# Designing a minibinder against a 4VR domain protein

## The starting design

The target is a 4-vinyl reductase (4VR) domain-containing protein from Gammaproteobacteria, and the binder is a helical miniprotein of 92 residues. Every structure and outcome here is computed, and none comes from a laboratory measurement.

Target sequence: MPKKASDIFNETNYVFGSKGDFKDAFPEIQEMSINVTELESLIWMKEQAAHYLTVDYPGGEYIDCTNPSCDGGGFSMGNILRGAVNGKEEEIEKSITCQGAETSGRRCMHAFKVNGSIKYRA

Starting binder sequence: SKEAVEEFAYEVYDAFEEAIDKLRDDNNGEIDMKELVVALLEELGLPEVAEKVKENSAAENMSDEDLVKAAIEAIAAQYGPELAAEVAEELQ

A model of the two together, with the target as the first chain:
Amino acid sequence: MPKKASDIFNETNYVFGSKGDFKDAFPEIQEMSINVTELESLIWMKEQAAHYLTVDYPGGEYIDCTNPSCDGGGFSMGNILRGAVNGKEEEIEKSITCQGAETSGRRCMHAFKVNGSIKYRA
Amino acid sequence: SKEAVEEFAYEVYDAFEEAIDKLRDDNNGEIDMKELVVALLEELGLPEVAEKVKENSAAENMSDEDLVKAAIEAIAAQYGPELAAEVAEELQ
Repeated sequence: MPKKASDIFNETNYVFGSKGDFKDAFPEIQEMSINVTELESLIWMKEQAAHYLTVDYPGGEYIDCTNPSCDGGGFSMGNILRGAVNGKEEEIEKSITCQGAETSGRRCMHAFKVNGSIKYRA
Repeated sequence: SKEAVEEFAYEVYDAFEEAIDKLRDDNNGEIDMKELVVALLEELGLPEVAEKVKENSAAENMSDEDLVKAAIEAIAAQYGPELAAEVAEELQ
């Protein structure tokens, strides 16, 4: 099975996810309620997977795609949250394409909808 | 026909792939859905519809999902009402 984003990036520079504690990485976030929906594509939008993220269950730095033919697949949820903290974004609505490529050489067409809210500490 | 829908799907996928390559954020693959839809409409022969999407009032009341579905249906309509109907069923 091809490697995923978490396999490629989880060993080196990440505080959040398999190597870090969420609250140490994002002390600014008091509460969050984030849905991540993996879609077969941004064309047909057929749901493949879903994740619900809170400060108690934030997942890892990377969310992998479910496409079994995709190498390097997924995206950095950590980058989304860092951007939100930097901009003090209270509502998140993002569309993310998968980082990986299929073993055929074509782009992985899986995509992610990230929707939710963040409450920041004063 | 099934073959016509498949051929249409390949054309749309190819256009999506090119648009994503041009528009995605280099860091994480973030995409502005309005820009993606505009790029697709321009690529696939509907620049006037693309202009309407650029206007906030035209797209402001639509979810990303509805916007993409409407764009794909509009593109399919260029090939005739039979293909448009078949594509609309696939988008349900």

Binder helices 1, 2 and 5 gather around a target loop that carries L42, I43, W44 and M45, and helix 6 reaches W44. Acidic residues on helix 1 also form salt bridges with R106 and R107 in another target loop. Between helices 1 and 2, a binder loop runs along the target strand that holds S95 and T97.

Each variant is made from the running best and compared with it. All mutations are in the binder.

## Helix 5 and the loop after helix 1

K69H changes a helix 5 lysine that has no steady contact with the target. Is this variant likely to gain or lose affinity?

Prediction: It is likely to gain affinity, and it becomes the running best. H69 forms a hydrogen bond to the backbone of target I43. A compact ring probably holds a polar group in place more readily than a long, flexible lysine does.

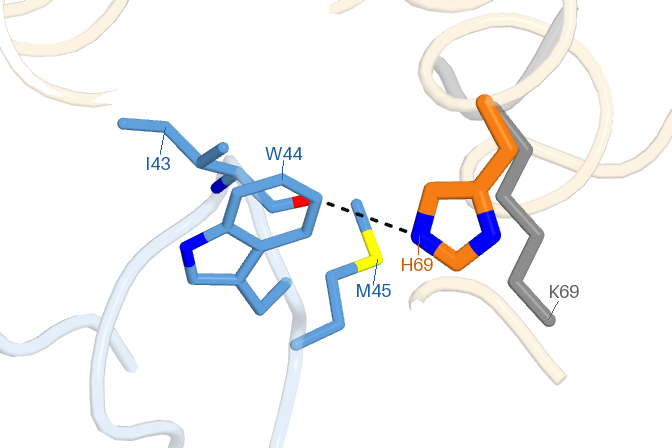
K69H near target I43, W44 and M45, with the old side chain gray, the new one orange and target residues blue. Only one of the repeated predictions is pictured each time, with dashes for its possible hydrogen bonds; the discussion ignores those that don't recur across predictions.

I31L alters a loop residue that shares a backbone hydrogen bond with target S95 and rests against S95 and T97. Does this variant hold the target more tightly?

Prediction: Seemingly not; its grip loosens greatly, and I31 stays. The variant cannot be placed reliably on the target. Isoleucine branches next to the backbone and favors an extended conformation, so leucine, though the same size, may support the strand pairing less well.

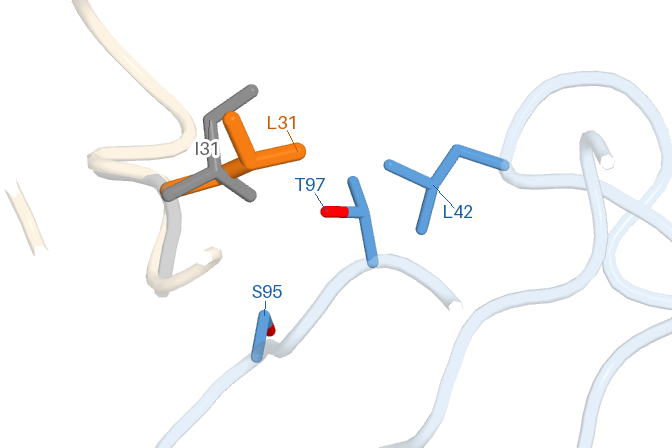
I31L with target L42, S95 and T97.

## Helices 1 and 5 near charged target residues

Y13R replaces a helix 1 tyrosine that lies against target I43, R106 and M109. Is it predicted to improve on the running best?

Prediction: No, the two are roughly equal, and Y13 stays for now. R13 forms a salt bridge with target E102 and a hydrogen bond to the backbone of R107, a bond that binder E17 loses. It also gives up target I43 and sits near the like charge of R106, so gains and costs may cancel.

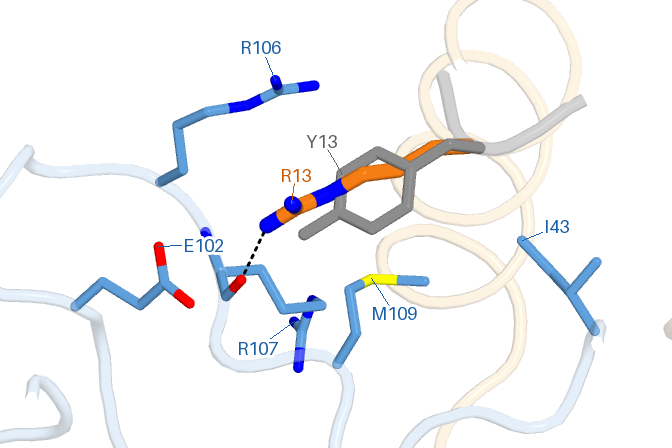
Y13R among target I43, E102, R106, R107 and M109.

The next variant combines Y13K, E17W and E65P. Y13 touches target I43, R106 and M109. E17 pairs with target R106, bonds to the backbone of R107 and touches M109, while E65 in helix 5 rests on target M45. Does the combination improve complementarity?

Prediction: No, modelled binding worsens greatly, and all three mutations are dropped. No dependable bound arrangement emerges. Tryptophan removes an acid beside the target's arginines and proline can disturb a helix, but neither can be singled out as the cause.

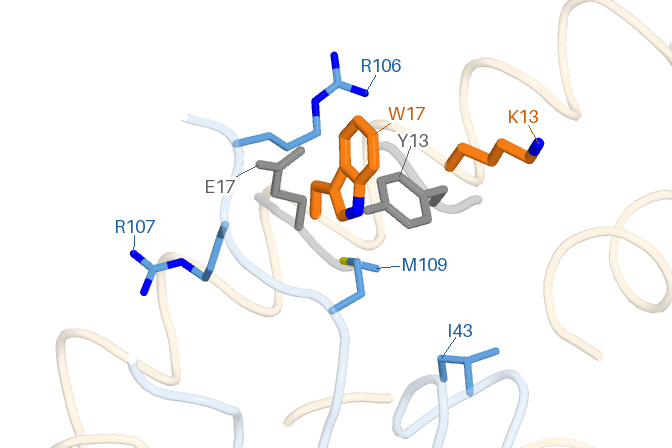
E17W and Y13K beside target I43, R106, R107 and M109.

D64E lengthens a helix 5 acid that forms a salt bridge with target K113 and lies near target E93. Is a gain or a loss of affinity more likely?

Prediction: A loss is likely, so D64 stays. E64 has the same charged neighbors as before. Elsewhere, binder E17 loses target M109 and binder E30 loses target I96, while binder Y13 and F16 gain contacts. These shifts offer no clear explanation.

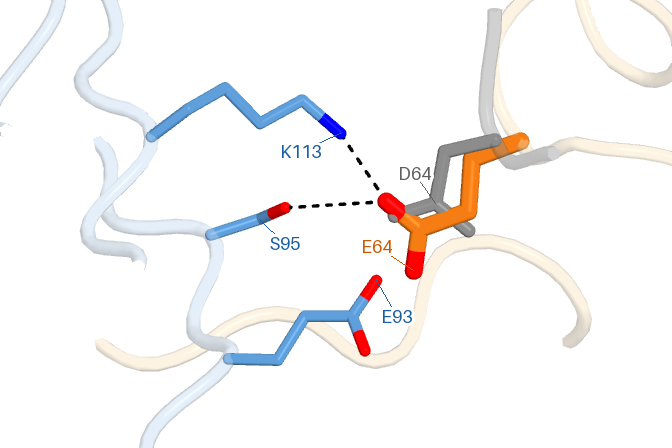
D64E with target E93, S95 and K113.

## Around target I43 and W44

E90L puts leucine in place of a helix 6 glutamate that makes no lasting target contact. Does this variant grip more tightly?

Prediction: Seemingly yes, and it becomes the running best. L90 has no steady contact in this model either, though binder R24 now leans on target R107. Leucine may stabilize the helix or suit the surroundings of target W44, but the contacts do not settle the matter.

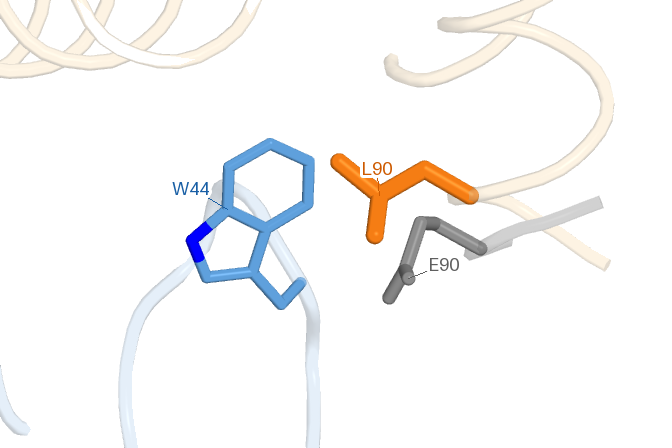
E90L and target W44.

I72V shortens a helix 5 side chain that sits against target I43. Should it be an improvement on the running best?

Prediction: No, it is a step backward, and I72 stays. V72 only grazes target I43 and W44. Binder F16 and V68 gain contacts, while Y13 and N28 lose some. The missing carbon may leave the packing around target I43 looser in this background.

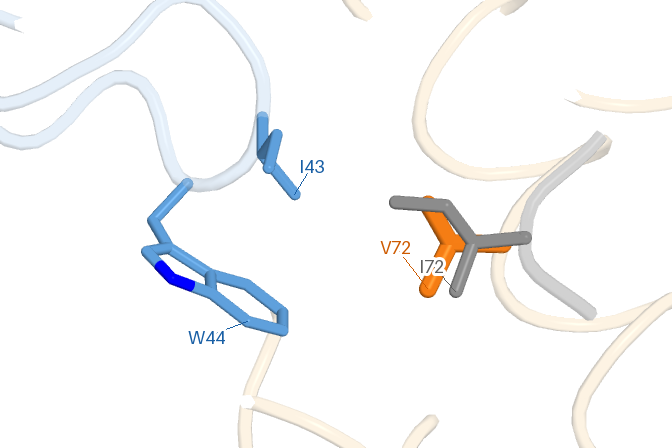
I72V beside target I43 and W44.

## The loop along the target strand

E30L changes a loop glutamate that forms a salt bridge with target K94 and lies against K94 and I96. Does it improve the fit at the interface?

Prediction: No, computed binding is far worse, and E30 stays. L30 touches target I80, K94 and I96 but cannot form the salt bridge. Binder N28 also loses its hold on target S76, and binder R24 slips off target R107. The charge pair may help position the whole loop, which added hydrophobic contact does not make up for.

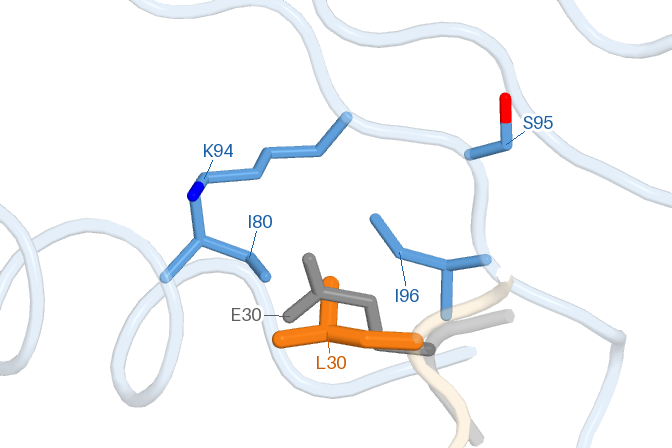
E30L among target I80, K94, S95 and I96.

G29E adds a side chain to a loop glycine whose backbone forms hydrogen bonds with both the backbone and the side chain of target T97. Is affinity likely to rise or fall?

Prediction: It is likely to fall sharply, so G29 stays. The model finds no convincing way to dock this variant. Glycine allows close approach and backbone angles that other residues resist, and the pairing with target T97 may need either property.

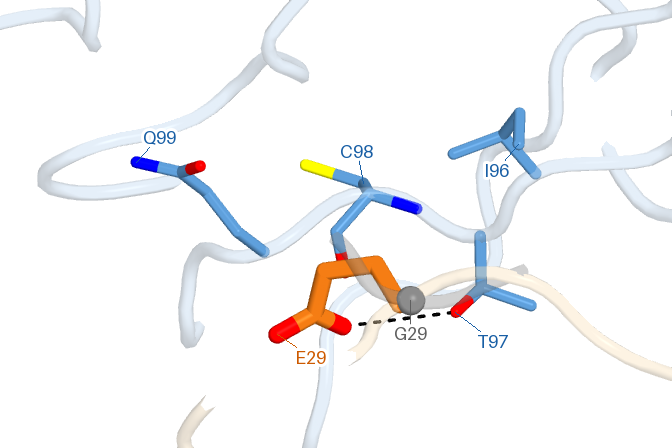
G29E alongside target I96, T97, C98 and Q99.

## The binding face of helix 1

F16S puts serine in place of a phenylalanine that presses against target L42 and I43. Does the variant hold on more tightly?

Prediction: Seemingly not; its grip is far weaker, and F16 stays. Its position on the target becomes uncertain. A small polar residue probably leaves a gap against these two hydrophobic side chains.

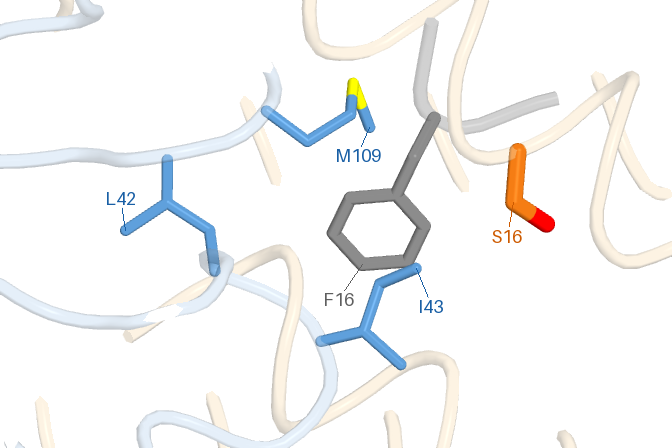
F16S, overlaid on the earlier design's pose, with target L42, I43 and M109.

Y13R returns, now with F16M and E55K. Y13 touches target I43, R106 and M109, F16 touches target L42 and I43, and E55 in helix 3 has no steady target contact. Is this variant predicted to surpass the running best?

Prediction: Yes, it is an improvement, and all three mutations are carried forward. R13 again pairs with target E102 and bonds to the backbone of R107. M16 keeps target L42 and I43 and adds M109, while K55 remains without a steady partner. Methionine may supply the hydrophobic bulk that serine lacks, with flexibility to reach further. Y13R alone was neutral earlier, but no variant isolates the other two, so the credit belongs to the set.

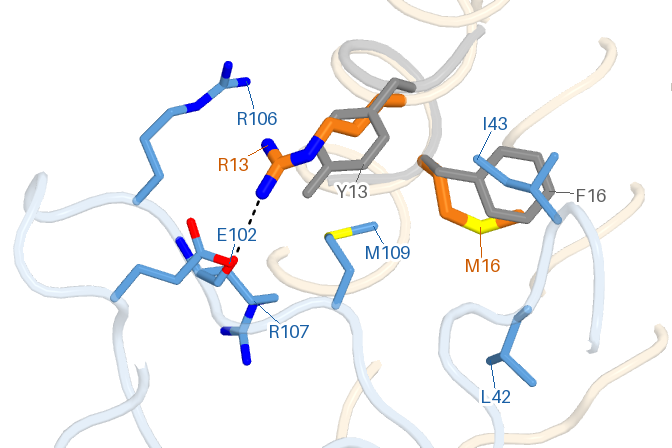
Y13R and F16M with target L42, I43, E102, R106, R107 and M109.

E17M replaces the glutamate that forms a salt bridge with target R106, bonds to the backbone of R107 and lies against that residue. Does it improve complementarity?

Prediction: No, modelled binding worsens, and E17 stays. M17 touches target R107 and M109 but makes neither polar interaction, and binder R13 loses its own bond to the R107 backbone. An acid probably suits this spot because so many arginines meet here.

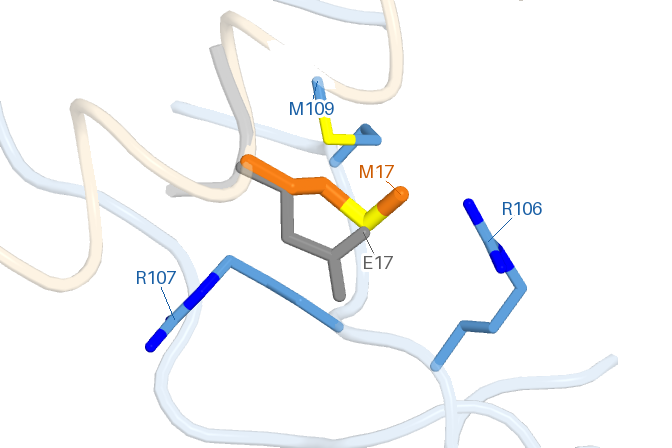
E17M near target R106, R107 and M109.

Y10E changes a helix 1 tyrosine that only brushes target R106. Is the variant likely to gain or lose affinity?

Prediction: Likely neither; affinity probably holds, and Y10 stays. E10 forms a salt bridge with target R106. That arginine already pairs with binder D14 and E17, so another acidic partner may add little.

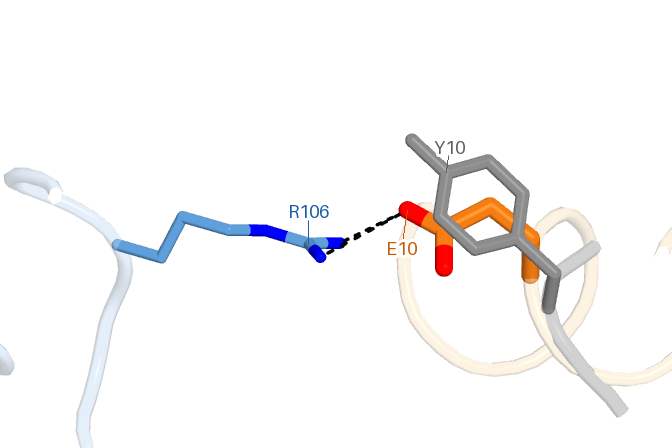
Y10E and target R106.

I20W enlarges a helix 1 residue that nestles against target T97 and R107. Does this tighten the binder's hold?

Prediction: Seemingly not; the hold loosens greatly, and I20 stays. No trustworthy complex is obtained. Tryptophan is probably too bulky for the space between the target's strand and its arginine loop.

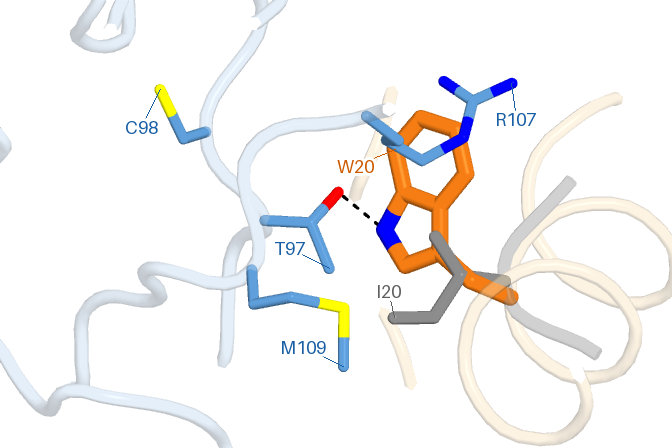
I20W with target T97, C98, R107 and M109.

## Helix 1, the loop and helix 5

One variant combines E17W, E30I and V68W. E17 engages target R106 and R107, E30 pairs with target K94 and touches I96, and V68 in helix 5 rests on target M45. Is it predicted to improve on the running best?

Prediction: No, it is a large step backward, and none of the three is kept. The variant has no well-defined placement on the target. Removing either acid was unfavorable in single mutants, which fits this result, but the separate effects here, including that of V68W, are unknown.

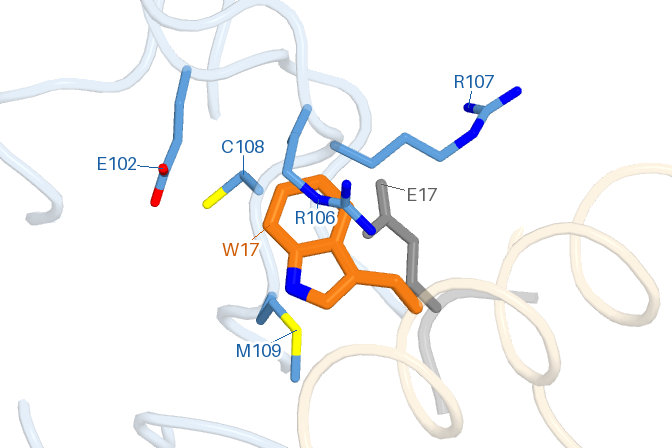
E17W beside target E102, R106, R107, C108 and M109.

I72V is tried again, now in the design carrying R13, M16 and K55, where I72 still sits against target I43. Does it improve the fit?

Prediction: No, computed binding is essentially unchanged, and I72 stays. V72 again makes only glancing contact with target I43. The same mutation was unfavorable earlier, so its cost may depend on the surrounding residues, though the contacts do not show how.

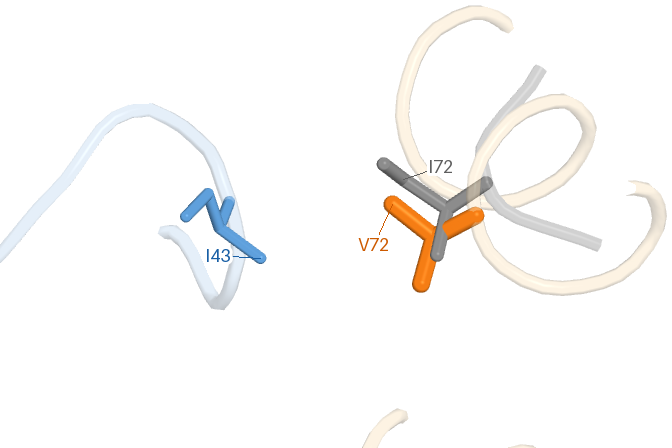
I72V and target I43.

I72N puts a polar amide in place of that same isoleucine against target I43. Is affinity likely to go up or down?

Prediction: It is likely to drop steeply, so I72 stays. N72 hardly reaches target I43. Binder H69 loses its bond to the I43 backbone, and binder V12 shifts from I43 to W44, although binder L40 and V68 now touch I43. Valine also makes little contact and costs less, so polarity is the more plausible problem.

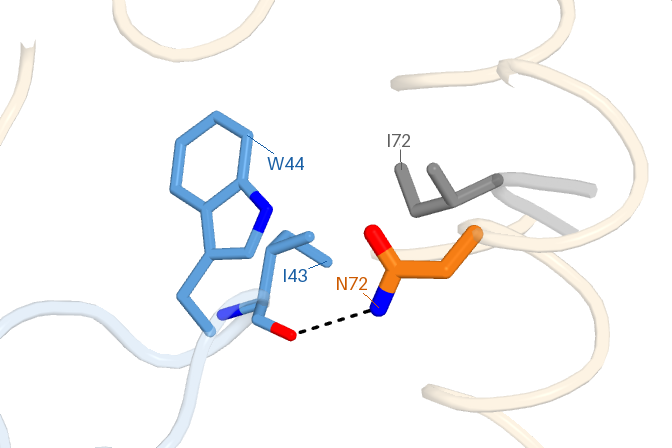
I72N near target I43 and W44.

V12L enlarges a helix 1 valine that touches target I43. Does this variant hold on more tightly?

Prediction: Seemingly not; its grip stays similar, and V12 stays. L12 makes the same contact with target I43, which suggests room for a slightly larger hydrophobic residue but no reward for it.

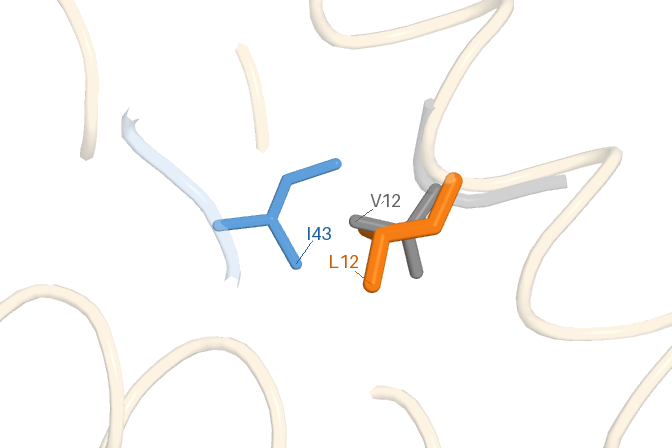
V12L and target I43.

## The resulting interface

The best design overall carries Y13R, F16M, E55K, K69H and E90L. It is predicted to bind far better than the starting design, and its interface is modelled with confidence. In this model, L90 joins L91 against target W44.

Final binder sequence: SKEAVEEFAYEVRDAMEEAIDKLRDDNNGEIDMKELVVALLEELGLPEVAEKVKKNSAAENMSDEDLVHAAIEAIAAQYGPELAAEVAELLQ

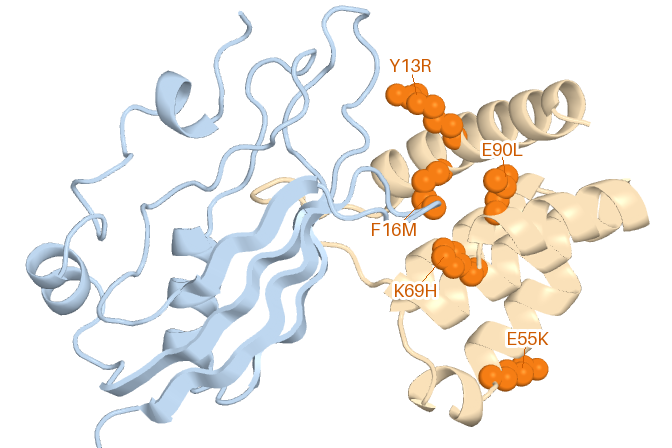
The whole final complex, with the target pale blue, the binder pale orange and side chains that differ from the start as orange spheres.

## What this target wants from a binder

The predictions favor a hydrophobic surround for the target loop from L42 to M45. Binder position 16 needs a substantial nonpolar side chain, such as methionine or phenylalanine. Position 72 does best with isoleucine, tolerates valine in one background, and disfavors asparagine. Valine or leucine serves at 12. Histidine at 69 adds a hydrogen bond to the target backbone, and leucine is favored over glutamate at 90.

Along the target strand, the predictions favor keeping binder G29, E30 and I31: glycine for the close pairing with target T97, an acid for target K94, and isoleucine beside target S95. Nearby, binder position 20 suits isoleucine far better than tryptophan.

Target R106 and R107 are met by binder D14, E17 and D21, of which E17 is directly shown to be favored over a nonpolar replacement. Binder R13 reaches target E102 but brings no predicted gain alone, and neither does an extra acid at 10. Facing target K113, aspartate is preferred to glutamate at binder position 64.

The changes to avoid, by these predictions, are trading the acids at binder 17 and 30 for hydrophobic residues, placing small polar residues against target L42 and I43, crowding position 20, and altering the loop that pairs with the target strand.